# Mutating a minibinder against the YedYZ catalytic subunit

The target was the molybdopterin-dependent catalytic subunit of DMSO/TMAO reductase YedYZ from an unclassified Bradyrhizobium, or possibly one domain of it.

Target sequence: MTTPLSFSEPDFQALPHTSITVTDSAGENTTYSGVDLAALLNKAGVPLEQDLKGADVAKYLHVQGVDGFVAIISLPEFDNGTFLVADAQDGSPLPSGTGPLQVISLQEGRRSRWVKQLNLLRIIKSSPQ

Starting binder sequence: SIEFSRDDIRRLFEEARDEYPGLSDDEIESIVNQLFSEDEPQQLLFVNGYILYKKDGKWVLLN

A model of the two together, with the target as the first chain:
């Protein structure tokens, strides 16, 4: 086992954290703690909700894990969706192979857009047809 | 100025390798190449506790 690398300023740990509790199909609860994805996007100057207008409405995220897995979240989905960049579950760091960061999506009842080992977010404009 | 070079980002992945089991040197180089080969207007990179933002073709700390 090696010691995790130290965090530095500004880093993920220093950002405001919140918690959400997710119940699986067996009725088991898990509480995830992390940073609201919308807050990260706002910090990067990405318009959401009332600020999402015009051509920006056609933008979406590629949410990519270190293994290359990609999920898509469109910017309008943030009006009602809950998306968390989690760094802890049930008071402990995320398990090896899942952490250090995982994207949690609560918009659909499935975990198909839960992205382990979050590495890259890309804000992409949809091409006109 | 808190700009991260290609070598700086490679080092971040190398230092974080224990958190990414099975991440080979070739895979790190592939990821770094992707990070510097795209002309995307906005990107955020999460590695080794850092959050980086691609601004004007350069990777800088997200403030």
């Amino acid at each position: 086992m090696t010691t995790p690398l130290s965090f530095s300023e500004p880093d993920f740990q220093a950002l405001p954290h919140t918690s959400i509790t997710v119940t699986d199909s067996a009725g088991e609860n898990t509480t995830y703690s992390g940073v609201d994805l919308a807050a990260l996007l706002n910090k990067a100057g990405v318009p959401l909700e009332q600020d999402l207008k015009g051509a920006d409405v056609a933008k979406y995220l590629h949410v990519q894990g270190v293994d290359g897995f990609v999920a898509i979240i469109s910017l309008p989905e943030f009006d009602n969706g809950t998306f968390l960049v989690a760094d802890a579950q049930d008071g402990s760091p995320l398990p090896s192979g899942t952490g250090p960061l995982q994207v949690i999506s609560l918009q659909e009842g499935r975990r198909s857009r839960w992205v382990k080992q979050l590495n890259l977010l890309r804000i992409i404009k949809s091409s006109p047809q | 100025s808190i700009e991260f070079s290609r070598d700086d980002i490679r080092r971040l992945f190398e230092e974080a390798r224990d958190e990414y089991p099975g991440l080979s040197d070739d895979e790190i180089e592939s990821i770094v190449n992707q990070l510097f080969s795209e002309d995307e207007p906005q990107q955020l990179l999460f590695v080794n506790g850092y959050i980086l933002y691609k601004k004007d073709g350069k990777w800088v700390l997200l403030n």

All structures and changes in binding described here were predicted by computation, and none was observed experimentally.

## F46V

With F46V, predicted affinity fell below that of the starting design, which remained the reference. Phe46, on the binder's first strand, had nestled among target Phe12, Leu40, Leu101, Leu118, Asn119 and Leu121, and hydrogen-bonded to Asn119. Valine kept only Leu118 and Leu121, its backbone now pairing with Leu121 as the binder shifted. It was probably too short to fill this hydrophobic pocket.

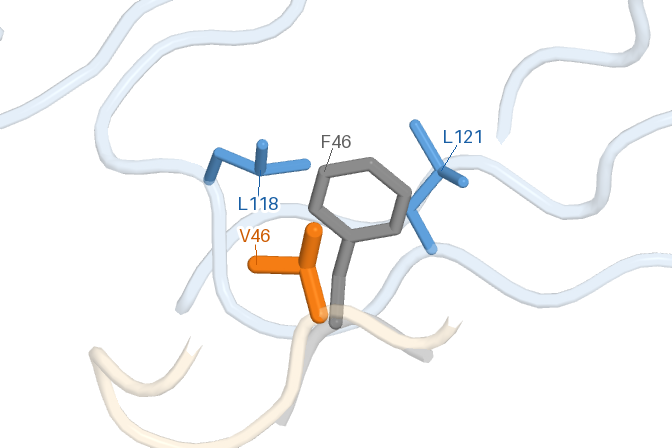
F46V near target Leu118 and Leu121, with the old binder laid onto the new pose, the old side chain gray, the new one orange and target residues blue. Each close-up shows one of several predicted models, with close polar atoms joined by dashes; the text goes by what most predictions agree on, which may be fewer bonds.

## E19Q and L44I

The model suggested that E19Q with L44I raised affinity, and this variant became the reference. In the binder's first helix, Gln19 still touched target Pro100 but lost glutamate's backbone hydrogen bond to Gln117. On the first strand, Ile44 kept leucine's contact with target Ala44 and its backbone pairing with Leu121, and now also packed against Leu121. Branched isoleucine suits strands and may have fitted more snugly, but neither mutation was tested alone.

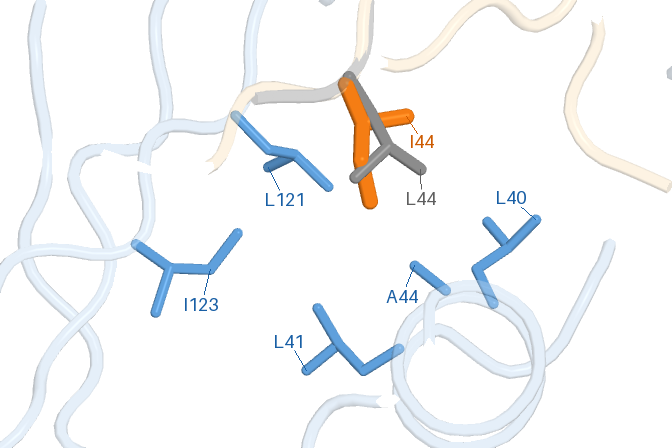
L44I among target Leu40, Leu41, Ala44, Leu121 and Ile123.

## E3Q

Introduced into the reference, E3Q produced no net change in predicted binding and was not kept. Neither side chain at this loop position near the binder's N-terminus made lasting contact with the target, so the charge probably mattered little.

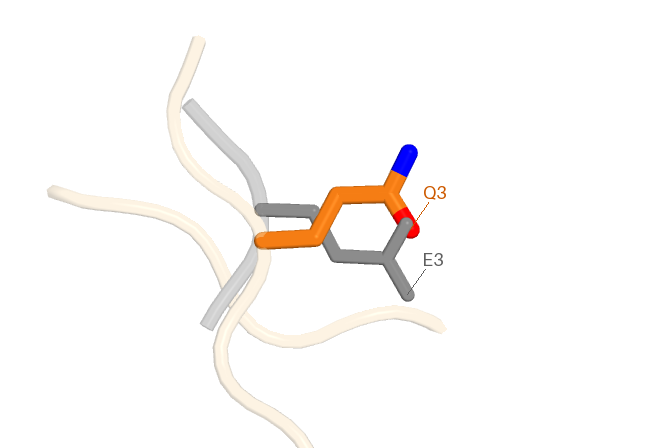
E3Q, with no target residue close enough to be drawn.

## Q34N and F46N

When Q34N and F46N were both present, the binder's predicted hold loosened greatly. The model could not place this variant reliably, leaving no new contacts to inspect. In the reference, Gln34 in the binder's second helix only grazed target Gln64, Leu120 and Arg122, whereas Phe46 filled the pocket. Putting a polar amide among hydrophobic residues was the likelier cause, though this pair could not establish that.

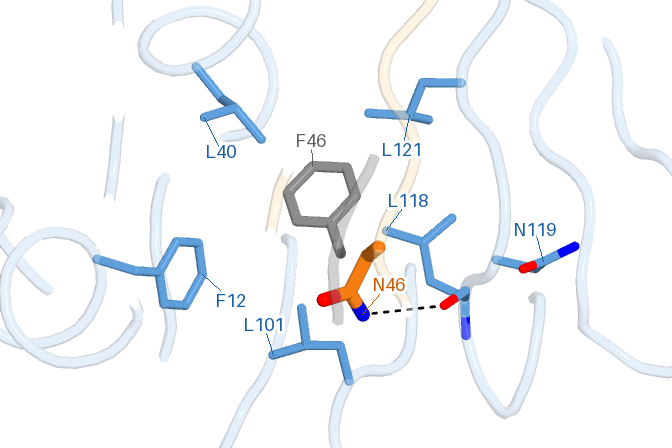
F46N with target Phe12, Leu40, Leu101, Leu118, Asn119 and Leu121.

## Q34N and Q43Y

The model estimated that Q34N with Q43Y sharply diminished binding. The shorter Asn34 had no persistent target contact. On the binder's first strand, Tyr43 kept glutamine's contact with target Arg122 and added Leu120, while binder Phe46 lost touch with target Phe12. These modest differences did not explain so large a loss, and either mutation could have been responsible.

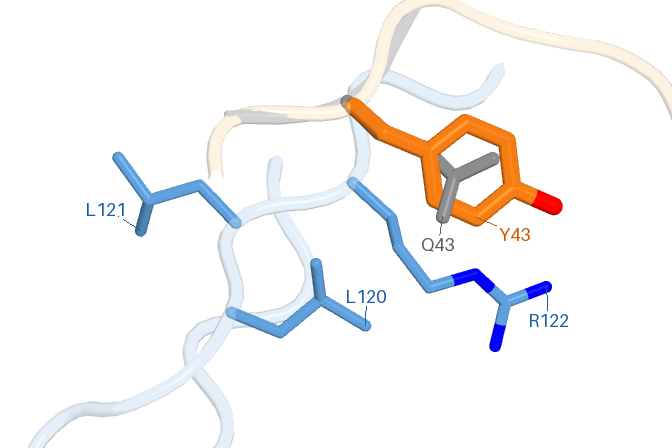
Q43Y beside target Leu120, Leu121 and Arg122.

## Y20F

With Y20F, affinity was predicted to decrease, so the reference stood. In the loop after the binder's first helix, phenylalanine lay against target Val66, Pro100 and Gln117, just as tyrosine had. The hydroxyl may have suited this partly polar patch, but the contacts offered no clear explanation.

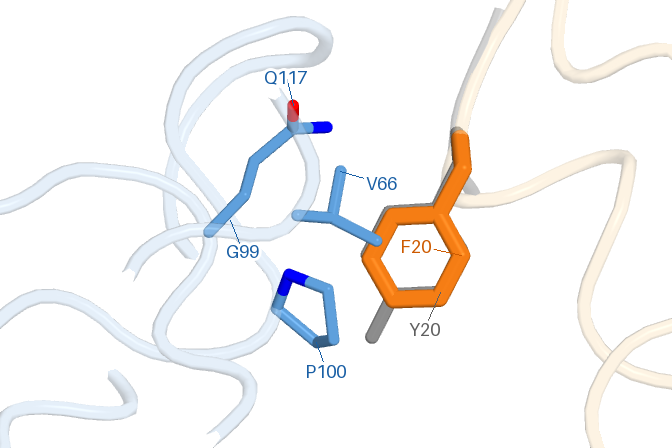
Y20F near target Val66, Gly99, Pro100 and Gln117.

## F46N

The model suggested that F46N alone left affinity far lower, with no dependable bound arrangement. This mutation was therefore sufficient for a severe loss without Q34N. Burying an amide costs it its hydrogen bonds to water, and the pocket's leucine and phenylalanine side chains could probably offer nothing in return.

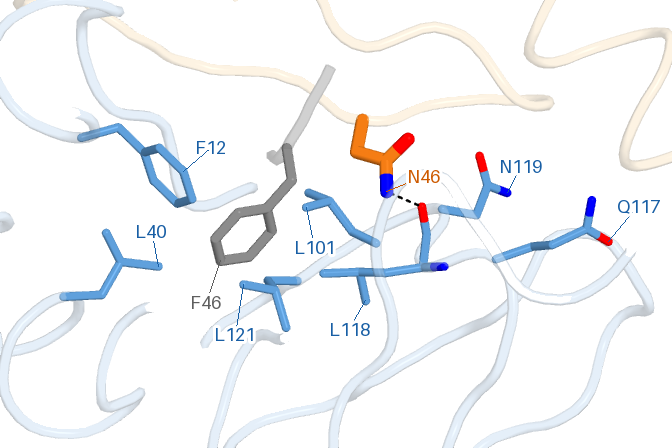
F46N with target Phe12, Leu40, Leu101, Gln117, Leu118, Asn119 and Leu121.

## L62Q

Introduced into the reference, L62Q produced a loss in predicted binding. Leu62, in the binder's C-terminal loop, had rested against Lys43 and Ala44 of a target helix. Glutamine kept Lys43 but traded Ala44 for Leu15, and the binder shifted, separating its Phe13 from target Asn119 and its Gln19 from target Pro100. A nonpolar side chain probably suited alanine's methyl group and lysine's hydrocarbon stem better.

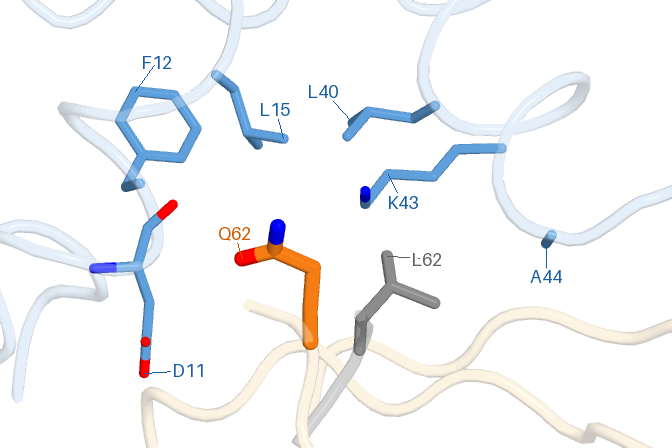
L62Q near target Asp11, Phe12, Leu15, Leu40, Lys43 and Ala44.

## Q34Y and F46H

Once Q34Y and F46H were present, the modelled hold weakened drastically, and no trustworthy complex emerged. Binder Gln34 had been peripheral, while Phe46 was central. Histidine is aromatic but much more polar than phenylalanine, so it may have suited the pocket poorly, although the bulky Tyr34 could also have contributed.

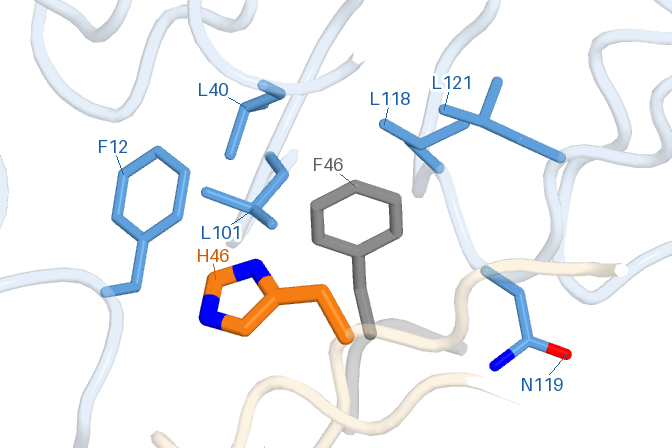
F46H, with the variant laid onto the earlier design's pose, among target Phe12, Leu40, Leu101, Leu118, Asn119 and Leu121.

## R11G and Y50H

The model estimated that R11G with Y50H left binding about the same, and neither was kept. Arg11, in the binder's first helix, had only brushed target Leu5, and glycine made no regular contact. On the second strand, His50 exchanged tyrosine's contact with target Phe7 for Ser8 and Asp11, while binder Ile51 gained a backbone hydrogen bond to Asp11. Gains and losses along this target loop may have cancelled.

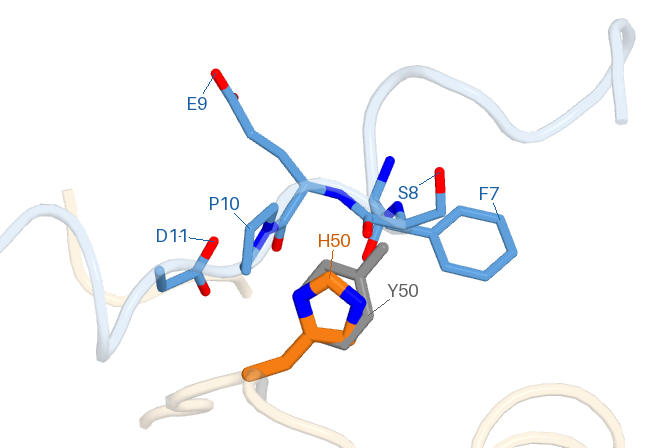
Y50H beside target Phe7, Ser8, Glu9, Pro10 and Asp11.

## E27K

With E27K, predicted affinity increased, and this variant became the reference. Glu27, in the binder's second helix, had no steady partner on the target, whereas lysine reached target Asp67. Replacing a negative charge with a positive one beside an aspartate plausibly turned repulsion into attraction, although no salt bridge was identified. Binder Gln34 also regained a hydrogen bond to target Gln64, but that bond had appeared in neutral variants too.

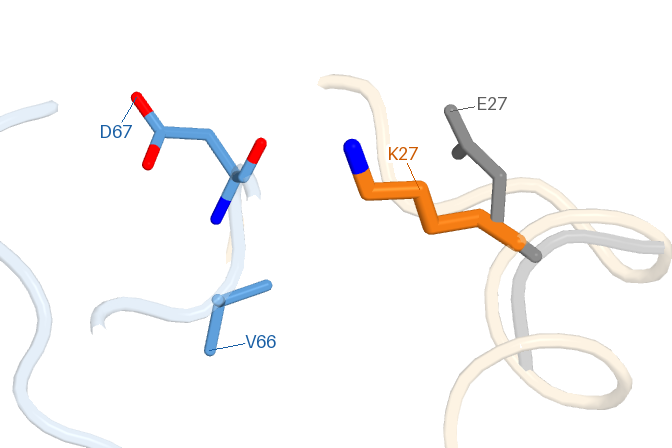
E27K near target Val66 and Asp67.

## F46L

The model suggested that F46L left affinity about where it was, so Phe46 stayed. Leucine lost target Phe12 and Leu121 but retained Leu40, Leu101, Leu118 and the backbone pairing with Asn119. Binder Ile51 also came to touch target Leu40. Set beside valine, asparagine and histidine, this implied that the pocket needed hydrophobicity and reach more than an aromatic ring.

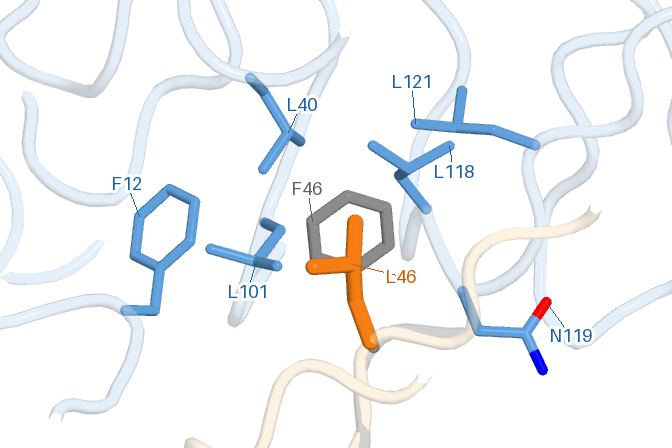
F46L among target Phe12, Leu40, Leu101, Leu118, Asn119 and Leu121.

## P21K

Introduced into the reference, P21K produced no appreciable change in predicted binding and was set aside. Pro21, in the loop between the binder's helices, had skimmed target Ser96, Gly97 and Gln117. Lysine lay against Gly97 and made a backbone hydrogen bond to Gln117. Losing proline's rigidity may have offset these added contacts.

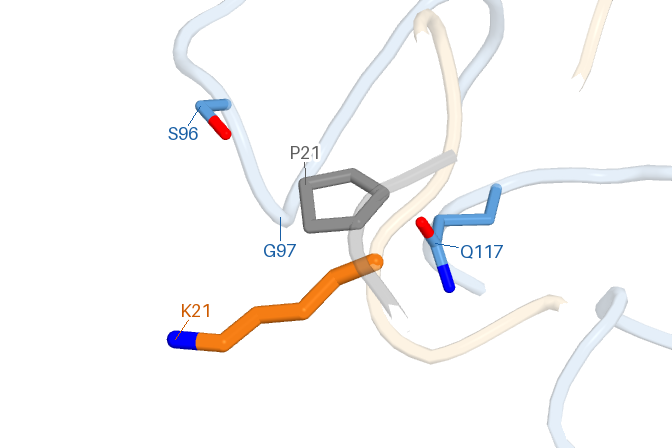
P21K near target Ser96, Gly97 and Gln117.

## E38S and Q42D

When E38S and Q42D were present, the binder's predicted hold stayed much the same, and the reference was retained. Both lay in the loop before the binder's first strand. Glu38 had formed a salt bridge with target Arg122 in the starting design, but had no stable contact in the reference, and neither did serine. Asp42 preserved glutamine's packing and backbone pairing with target Ile123, as might be expected where the main chain does much of the work.

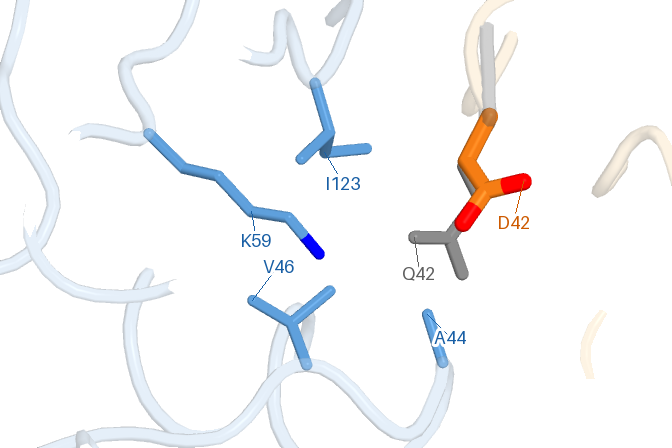
Q42D near target Ala44, Val46, Lys59 and Ile123.

## D8E and I31L

The model estimated that D8E with I31L made little difference to binding, and neither was carried forward. In the binder's first helix, either acid merely brushed target Thr2. In the second, Leu31 grazed target Val66 and Asn119 as isoleucine had, along with Gln64. Such conservative swaps at glancing contacts probably had little to alter.

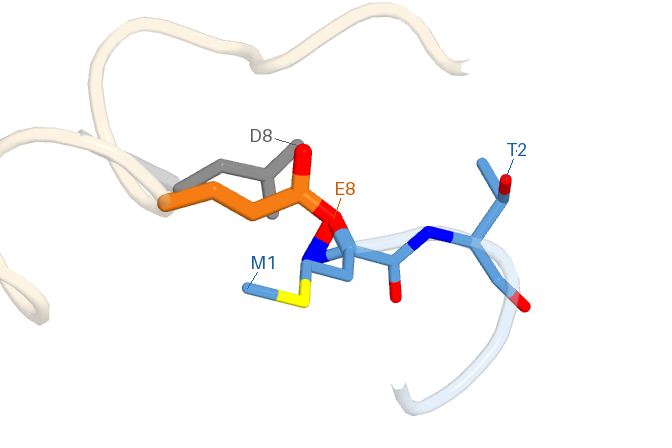
D8E beside target Met1 and Thr2.

## P21K and L62F

With P21K and L62F, predicted affinity stayed put, as did the reference. Binder Lys21 repeated its contacts with target Gly97 and Gln117. Phe62 kept leucine's contacts with target Lys43 and Ala44 and added Leu40, while binder Ile44 lost target Ala44. Since P21K alone was neutral, position 62 appeared to tolerate a larger hydrophobic residue without benefiting from it.

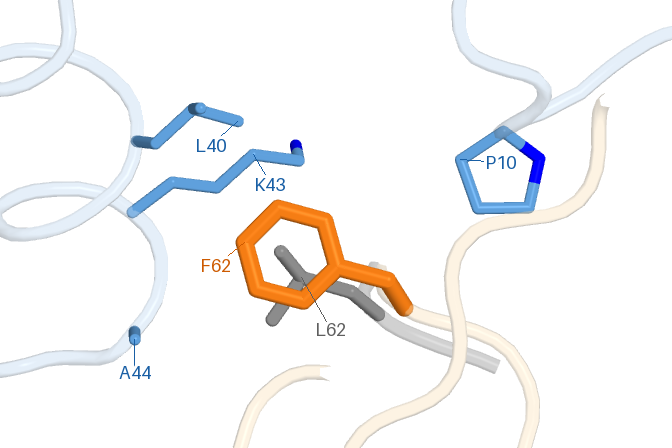
L62F near target Pro10, Leu40, Lys43 and Ala44.

## I44T

The model suggested that I44T left affinity far lower, and it found no convincing placement for the binder. Ile44 had packed against target Ala44 and Leu121 while pairing with the Leu121 backbone. Threonine is branched like isoleucine, but smaller and polar. As leucine and isoleucine had both supported a modelled complex, hydrophobic bulk probably mattered more here than branching.

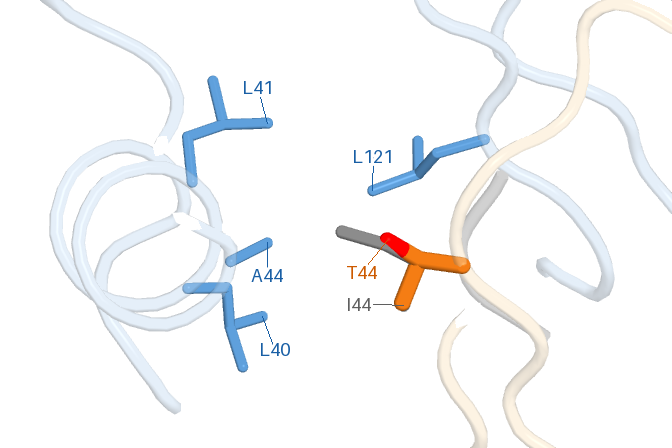
I44T, with the variant laid onto the earlier design's pose, near target Leu40, Leu41, Ala44 and Leu121.

## The final design

The best design carried E19Q, L44I and E27K. Its interface was modelled with confidence, and it was predicted to bind far better than the starting design.

Final binder sequence: SIEFSRDDIRRLFEEARDQYPGLSDDKIESIVNQLFSEDEPQQILFVNGYILYKKDGKWVLLN

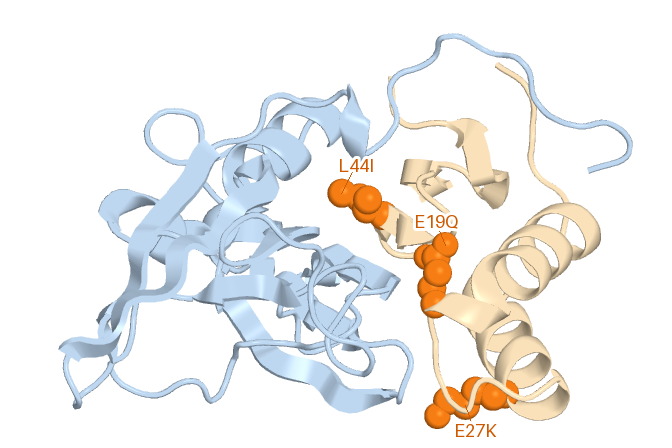
The whole final complex, with the target pale blue, the binder pale orange and side chains that differ from the start as orange spheres.

## What this target wants from a binder

The predictions favored a binder whose residues 42, 44 and 46 paired through their backbones with target Ile123, Leu121 and Asn119. Hydrophobic side chains anchored this pairing: phenylalanine or leucine at 46, in the pocket lined by target Leu40, Leu101 and Leu118, and isoleucine at 44, adopted together with Gln19.

Around that core, they favored binder Tyr20 against target Val66, Pro100 and Gln117, Lys27 near target Asp67, and leucine or phenylalanine at 62 against target Lys43 and Ala44. Binder positions 3, 8, 11, 21, 31, 38, 42 and 50 tolerated the mutations tried.

The predictions argued against polar residues at binder positions 44, 46 and 62, a short side chain at 46, and removing the hydroxyl of Tyr20. Every variant that replaced Gln34 fared poorly, but always alongside another mutation, so its own role remained unresolved.